# Designing a helical minibinder against a PVC group ATP-binding protein

The site on this ATP-binding protein from the PVC group mixes exposed leucines and aromatic rings with glutamates, lysines and polar amides, mostly on helices. A binder has to cover the oily surface without depriving the neighbouring polar groups of water or hydrogen-bonding partners.

Target sequence, possibly a single domain of the protein: MSTEPSKVFEKRFQNRLAELGHATEEAMHFIEENGIRGQAVYAVNLAIEEMATNILKYGYDDDAAHEIFLRMELYVGHLVVVLEDDGHEFNPLDAPAPNVSLSAEKRELGGLGICLVRKFAEQMRYERLNGRNRLTITIRC

Starting minibinder, 77 residues: SKAEKVRKYAEEMLEGVDEEKEGGSLMSVVSALILGILPGDEEEKKLVREYVKEKYSNASKEEIIEKVVEVFEELLQ

The predicted pose of the binder on its target:
């Protein structure tokens, strides 16, 4: 396995839906330019939109601008998507599927979207370091 | 035909969705539906169905179905 990606995409954007939309469009353009096809395209789209939307909705208590970092690394046979933010600590891998045993607040932390991304990602990893959340999602392609 | 089967699948998955509900984007819904087409288990289909109900908005059911069929046919090429 190569230890270095063949191509890298990076984008920093503010925690606003319009900027997320633009960043997603740029990320999908990168995917297309590098010949990624099939279901991986839709898995990447879902991963970015659902995980970044959760940061927008639940990451911050104020209306100030906060920066989200999106990075994608292309490898042979897989793509790595990295999202970083400085919002509240939240590990999506600890979020169970929504059900009646959970409060509505836990369900609103993106339970269905997180579950769907976890189902179709090859791997997900989470780290909280130096006041930042870092979510790493590996998608087979 | 495969297109007819995919259309029926999309219609079934969108059953009971409230078109007036605010939610996600067209491409989020389409992406979820496309991922649910593969020979997966019923748990994957149930998850996709609940996701679509939660995230549906801004497009008619017909627009979503047409896009899913279009994407599926392209994936077969």
């Amino acid at each position: 396995m190569s230890t270095e990606p063949s191509k890298v995409f990076e984008k920093r954007f503010q925690n606003r839906l319009a900027e997320l939309g633009h960043a997603t469009e740029e990320a999908m353009h990168f995917i297309e330019e590098n010949g990624i096809r099939g279901q991986a395209v839709y898995a990447v789209n879902l991963a970015i939109e659902e995980m970044a939307t959760n940061i927008l909705k639940y990451g911050y208590d104020d209306d100030a601008a906060h920066e989200i970092f999106l990075r994608m690394e292309l490898y042979v046979g897989h793509l790595v998507v990295v999202l970083e933010d400085d919002g509240h600590e939240f590990n999506p891998l600890d979020a169970p599927a929504p059900n009646v045993s959970l409060s509505a607040e836990k369900r609103e932390l993106g339970g269905l979207g997180i579950c769907l991304v976890r189902k179709f990602a090859e791997q997900m990893r989470y780290e909280r370091l130096n006041g930042r959340n870092r979510l790493t999602i590996t998608i087979r392609c | 035909s495969k297109a007819e089967k995919v259309r029926k699948y999309a219609e079934e998955m969108l059953e009971g969705v409230d078109e007036e509900k605010e939610g996600g984007s067209l491409m989020s819904v389409v992406s979820a539906l496309i991922l649910g087409i593969l020979p997966g288990d019923e748990e994957e289909k149930k998850l996709v169905r609940e996701y679509v109900k939660e995230k549906y908005s801004n497009a008619s059911k017909e627009e979503i179905i047409e896009k899913v069929v279009e994407v599926f046919e392209e994936l077969l090429q």

All structures and binding effects described here were computed, and none was measured in an experiment. Each round edited the best binder so far, called the baseline.

## Helices 2 and 3 of the binder

Round 1 made the edits Ser31→Asn/Leu35→Phe in helix 2, and predicted binding was reduced. In the baseline, Ser31 lay against target Tyr42 and hydrogen-bonded to Asn45, while Leu35 nestled among target Gln39, Tyr42, Ala43 and Phe120. Both replacements were larger, so crowding was plausible, but the variant could not be placed reliably on the target.

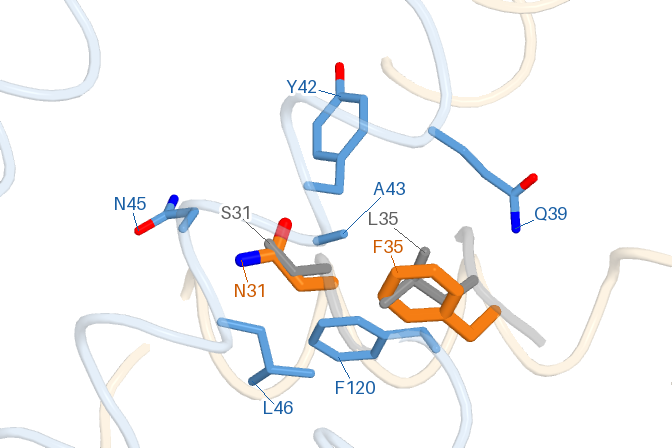
Ser31→Asn/Leu35→Phe near target Tyr42, Asn45 and Phe120, with old side chains in gray, new ones in orange and target residues in blue. The close-ups each come from a single predicted structure, whose polar contacts are dashed; a bond that most other predictions lack is treated as absent in the text.

Ser31→Thr/Tyr51→Arg, in round 2, was expected to hurt badly. Tyr51 on helix 3 had rested against target Leu46, Glu50, Leu112, Gly113 and Leu116, with a hydrogen bond to that glutamate. Arginine could in principle pair with the acid, but would probably replace an aromatic ring poorly among leucines. No dependable arrangement emerged, and the threonine's share in the loss was unknown.

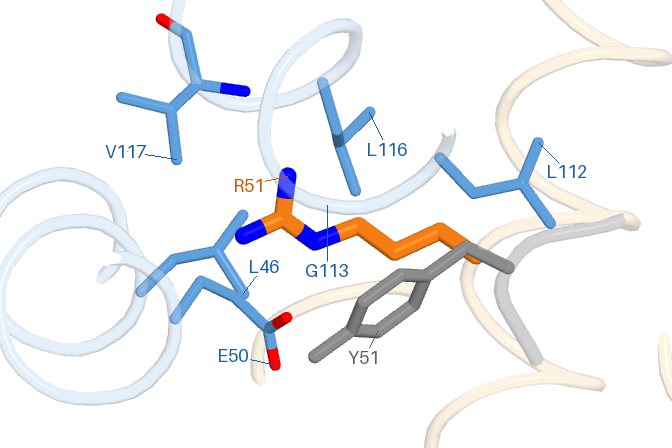
Tyr51→Arg overlaid on the baseline pose, with target Leu46, Glu50, Leu112 and Leu116.

Round 3 tried Leu47→Glu/Glu54→Arg on helix 3, which was predicted to destabilize the complex severely. Leu47 had covered target Cys115 and Leu116, and Glu54 had leaned on target Leu112. A carboxylate is costly to bury against such nonpolar surface, a possible explanation, though the modelled complex was too uncertain to show new contacts.

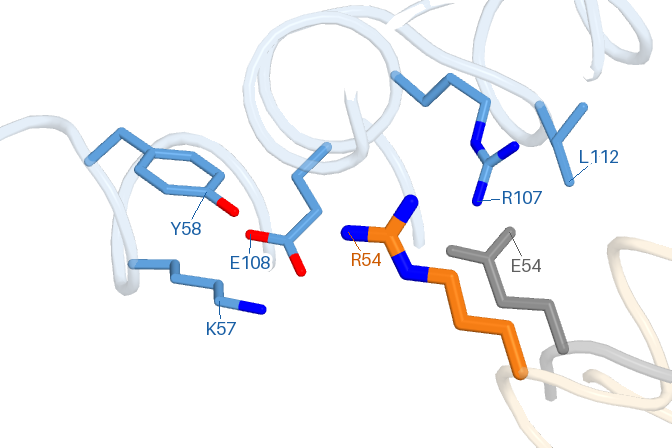
Glu54→Arg with target Lys57, Arg107, Glu108 and Leu112.

With Leu47→Glu/Tyr51→Asp in round 4, predicted binding was greatly reduced. The original side chains had together covered the target's hydrophobic stretch from Leu112 to Leu116. Acids would presumably prefer water to that surface, and the variant found no convincing position on it.

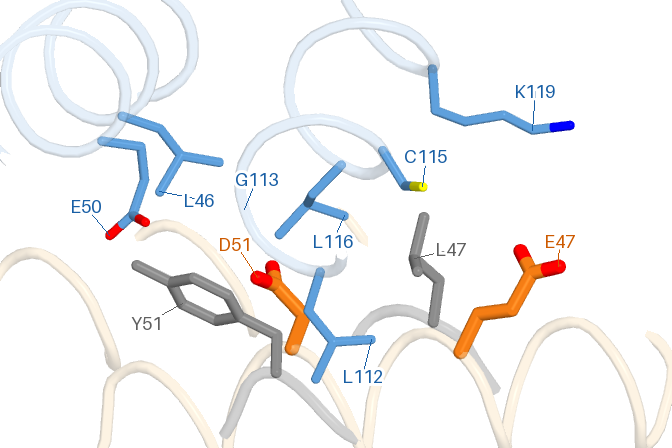
Leu47→Glu/Tyr51→Asp overlaid on the baseline pose, beside target Glu50, Leu112, Cys115 and Leu116.

Round 5, Ile34→Met/Glu54→Asp, left predicted binding essentially unchanged. Methionine on helix 2 took over isoleucine's contact with target Tyr42, and the shorter acid still reached target Leu112. Target Gln39 lost its contact with binder Leu38 but gained a hydrogen bond to the backbone of binder Leu35. Similar chemistry seemed to do a similar job, and the edits were not kept.

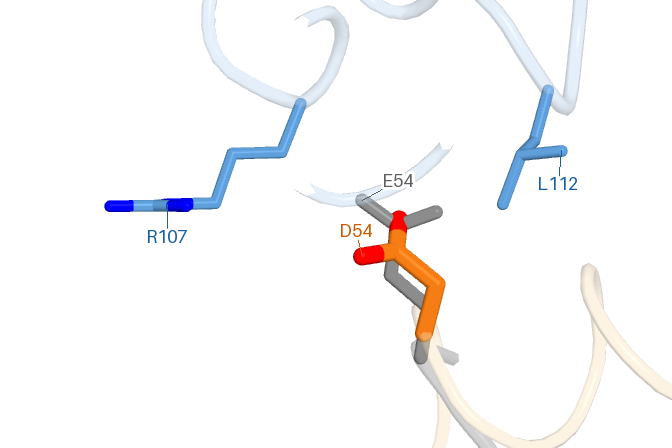
Glu54→Asp beside target Arg107 and Leu112.

In round 6, the helix 3 edits Glu44→Asp/Tyr51→Asp were predicted to be very harmful. Glu44 had lain along target Lys119 and Phe120. Aspartate at 51 removed the ring from the target's leucines and may have brought a negative charge near target Glu50. Without a trustworthy structure, that remained an inference.

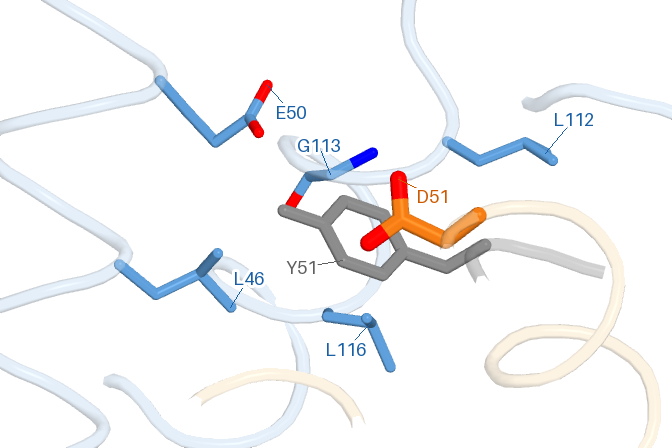
Tyr51→Asp with target Leu46, Glu50, Leu112 and Leu116.

Glu54→Lys/Lys55→Arg was predicted to be harmless in round 7, though no better than the baseline. Lys54 only grazed target Glu108, Leu109 and Leu112, where glutamate had rested on Leu112. In the following loop, Arg55 preserved lysine's salt bridge to target Glu50, stayed near the like charge of target Lys57, and added contact with Leu109. Position 54 apparently accepted either charge.

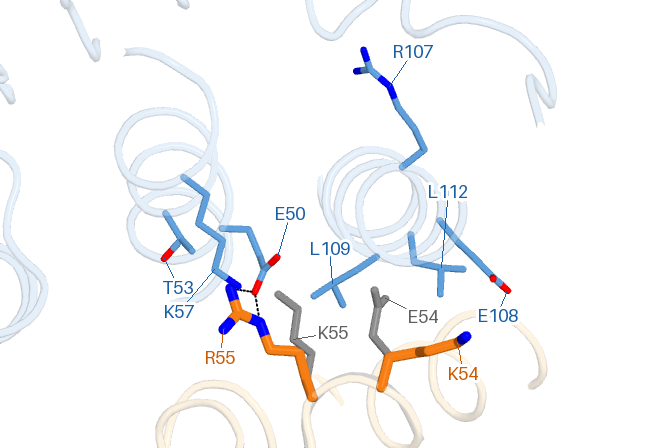
Glu54→Lys/Lys55→Arg near target Glu50, Lys57, Leu109 and Leu112.

Round 8 introduced Leu35→Tyr/Leu38→Met on helix 2 and reduced predicted binding. Met38 met target Gln39 as leucine had. Tyr35, however, contacted target Leu116 and Phe120, giving up Gln39, Tyr42 and Ala43, which suggested that the ring did not fit leucine's niche. The starting design remained the baseline.

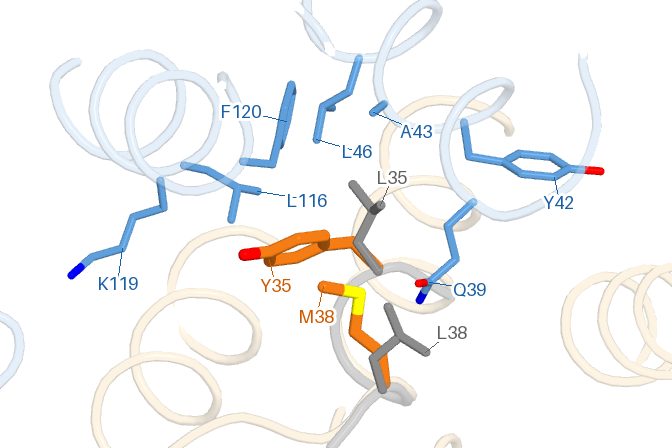
Leu35→Tyr/Leu38→Met among target Gln39, Tyr42, Leu116 and Phe120.

## Around target Tyr42, Glu49 and Phe120

Round 9 made the edits Pro39→Met/Val71→Glu, and predicted binding was greatly improved. The binder's loop proline had made no lasting contact, whereas the flexible, nonpolar methionine reached target Gln39 and Phe120. On helix 4, Glu71 retained valine's contact with target Tyr42 and added a hydrogen bond, a natural role for a carboxylate beside tyrosine. Elsewhere, binder Glu43 formed a salt bridge with target Lys119, and binder Lys46 and Glu50 met target Val100. The credit could not be divided, and both edits entered the baseline.

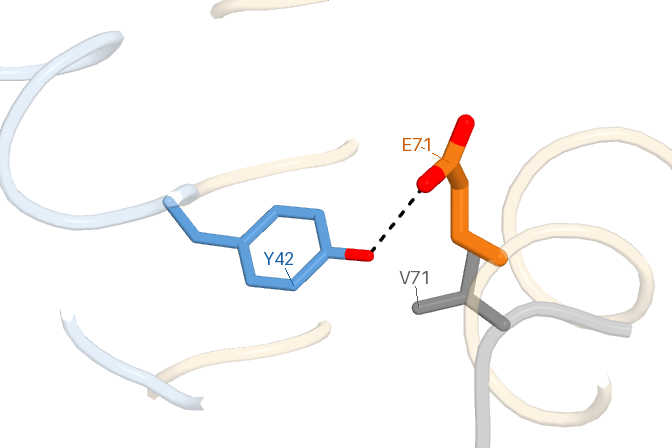
Val71→Glu beside target Tyr42.

Leu35→His/Glu71→Lys, in round 10, was predicted to destabilize the complex strongly. Histidine put a polar ring where leucine had touched target Gln39, Tyr42, Ala43 and Phe120, and a lysine side chain cannot accept a hydrogen bond from Tyr42 as glutamate can. Either might have mattered, but the binder's placement was too doubtful to tell.

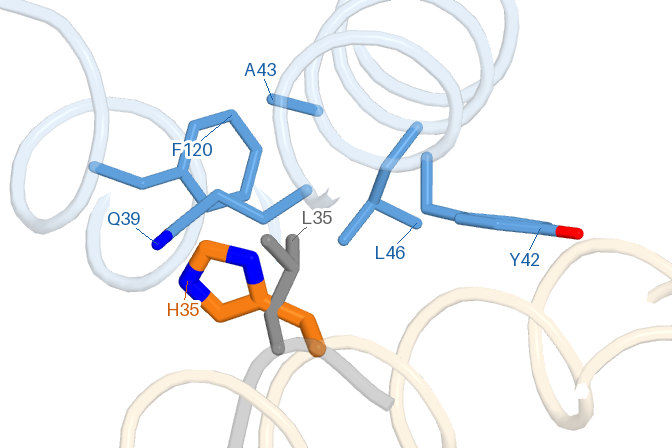
Leu35→His with target Gln39, Tyr42, Ala43 and Phe120.

Round 11 tried Ser28→Ala/Gly36→Ser on helix 2, a pair expected to help. Ala28 replaced serine's hydrogen bond to target Glu49 with simple packing, while Ser36, like glycine, only brushed target Phe120. Binder Leu35 gained target Leu46, and binder Glu50 lost target Val100. Both new residues favor helices more than those they replaced, so a steadier helix may have supplied a benefit that the contacts did not clearly explain. Both were carried forward.

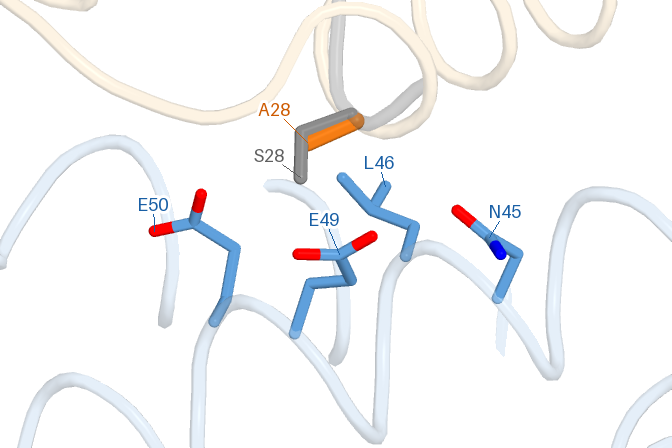
Ser28→Ala near target Asn45, Leu46 and Glu49.

In round 12, Met39→Tyr/Leu75→Trp was predicted to be harmful. Binder Tyr39 held on to target Phe120 but lost methionine's contact with Gln39, and binder Val48 parted from Phe120. On helix 4, tryptophan touched target Gly38 and Tyr42 just as leucine had, so its extra bulk brought no new partners.

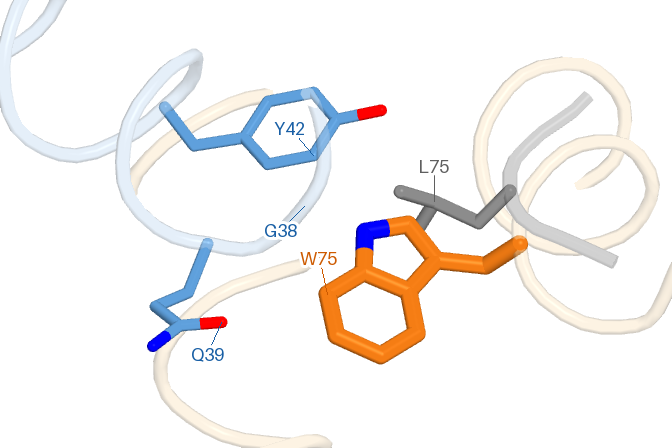
Leu75→Trp beside target Gly38, Gln39 and Tyr42.

Round 13, Leu35→Phe/Leu47→Lys, sharply reduced predicted binding. Leu35 had contacted target Gln39, Tyr42, Ala43, Leu46 and Phe120, of which phenylalanine kept only Phe120. Binder Met39 also lost its contacts. Leu47 had by now been lying against target Cys115 and Lys119, and lysine retained the first while setting a like charge near the second. Poor fit and repulsion probably outweighed the gains, which included a salt bridge from binder Glu44 to Lys119.

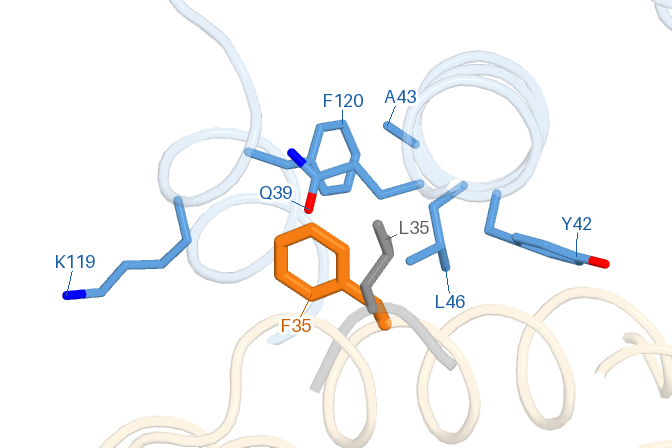
Leu35→Phe among target Tyr42, Ala43, Leu46 and Phe120.

## Along the target helix from Leu112 to Phe120

Glu44→Tyr/Val48→Ile, on binder helix 3, was expected to hurt in round 14. Position 44 stayed on target Lys119 but exchanged Phe120 for Leu116. Ile48 kept valine's contact with target Leu116 and likewise lost Phe120, while binder Met39 left target Gln39. The bulkier pair seemed to disturb the packing around the target's phenylalanine.

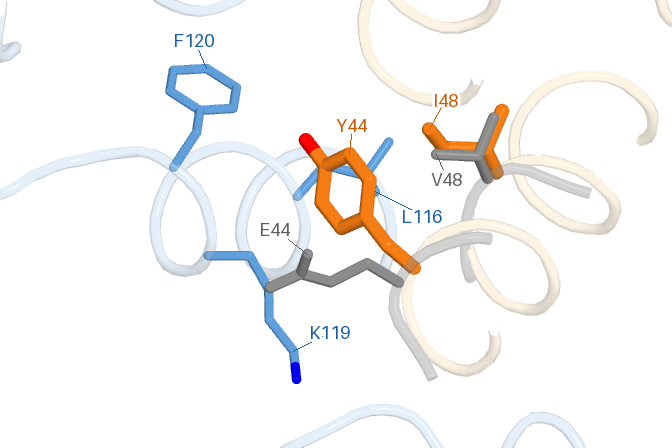
Glu44→Tyr/Val48→Ile with target Leu116, Lys119 and Phe120.

After Glu44→Asp/Glu50→Gln in round 15, predicted binding was about the same, and the baseline stood. Asp44 gave up target Phe120 but formed a salt bridge with Lys119, perhaps an even trade. Binder Gln50 rested on target Leu112 as glutamate had, and the backbone of binder Glu74 gained a hydrogen bond to target Arg37. Tolerance of Asp44 here pointed to Tyr51→Asp as the likelier problem in round 6.

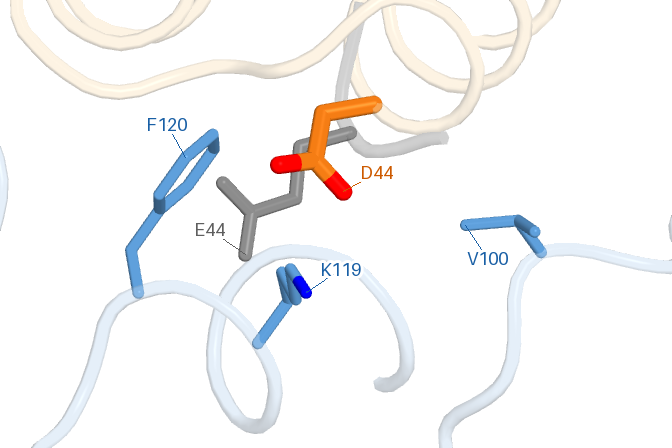
Glu44→Asp near target Val100, Lys119 and Phe120.

Round 16 combined Ala32→Trp/Glu54→Arg and was predicted to be highly harmful. The small alanine on helix 2 had scarcely reached target Leu46 and Leu116. Tryptophan pressed against both, as well as Glu50, Val117 and Phe120, and hydrogen-bonded to that glutamate. Position 54 switched from target Leu112 to Glu108. Meanwhile, binder Ala28, Glu44 and Leu47 lost target Glu49, Phe120 and Cys115, respectively. Despite its new contacts, the indole may have acted as a wedge, although the arginine could also have contributed.

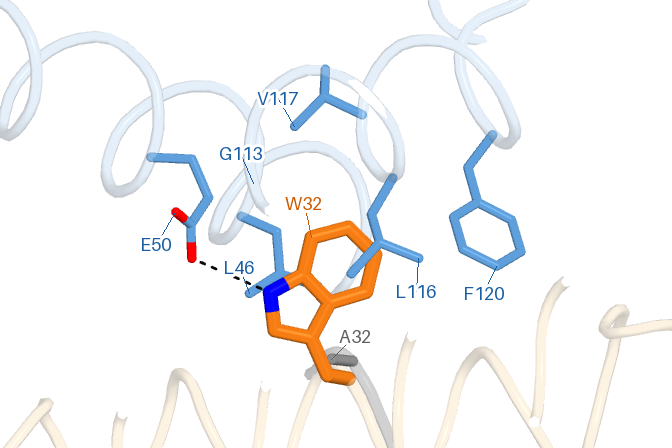
Ala32→Trp among target Leu46, Glu50, Leu116, Val117 and Phe120.

In round 17, Leu35→Met/Leu47→Glu was predicted to destabilize the complex. Met35 reproduced leucine's contacts except target Leu46. Glu47 formed a salt bridge with target Lys119 but left Cys115. Binder Glu44 and Val48 also lost target Phe120, and binder Met39 lost Gln39. The new charge pair apparently could not repay the lost packing.

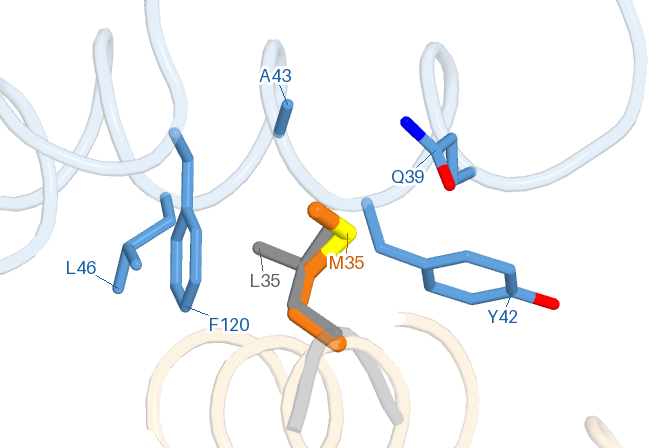
Leu35→Met with target Gln39, Tyr42, Leu46 and Phe120.

Round 18 made the helix 3 edits Glu43→Pro/Tyr51→Gln, which greatly reduced predicted binding. Gln51 still hydrogen-bonded to target Glu50 but lost all of tyrosine's packing, suggesting that the bond alone was insufficient. Glu43 had only skimmed target Lys119, and proline made no persistent contact, though it may have altered the backbone. Nearby, binder Met39 shifted from target Gln39 to Leu116 and Lys119.

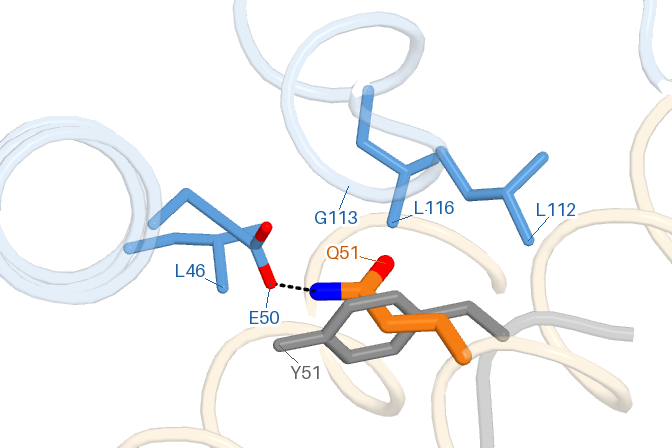
Tyr51→Gln beside target Leu46, Glu50, Leu112 and Leu116.

## The interface as a whole

The best design came from round 11 and carried Ser28→Ala/Gly36→Ser/Pro39→Met/Val71→Glu. Its predicted binding was greatly improved over the start, and its interface was modelled with confidence.

Final sequence: SKAEKVRKYAEEMLEGVDEEKEGGSLMAVVSALILSILMGDEEEKKLVREYVKEKYSNASKEEIIEKVVEEFEELLQ

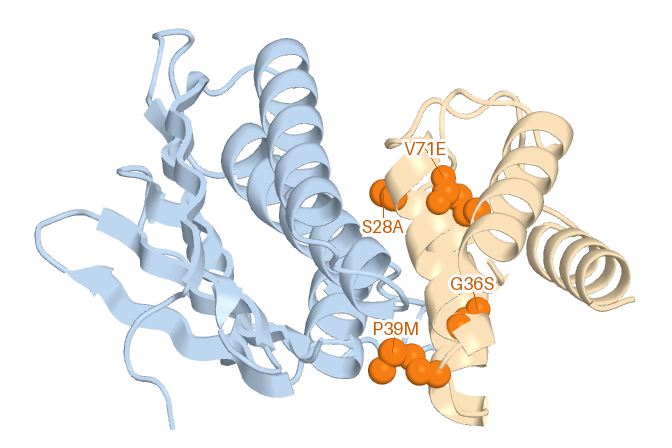
The final complex, with the target in pale blue, the binder in pale orange and side chains that differ from the start as orange spheres.

The predictions favored a closely fitted hydrophobic centre, although edits always came in pairs, so individual preferences were inferred. On the binder, this meant leucine at 35 between target Tyr42 and Phe120, leucine at 47 against target Cys115, and tyrosine at 51, covering the target's leucines while hydrogen-bonding to its Glu50. Compact Ala32 and Val48 suited the space alongside them.

Around that centre, the predictions favored a flexible nonpolar side chain at binder position 39 together with a hydrogen-bond acceptor at 71 facing target Tyr42, and small Ala28 together with Ser36. Conservative changes were tolerated at binder positions 34, 44, 50 and 55. Position 54 accepted aspartate or lysine, but both variants with arginine there fared badly. The changes to avoid were rings at 35, added bulk at 32, charge at 47 and loss of the aromatic ring at 51, even when the replacement offered a hydrogen bond or salt bridge.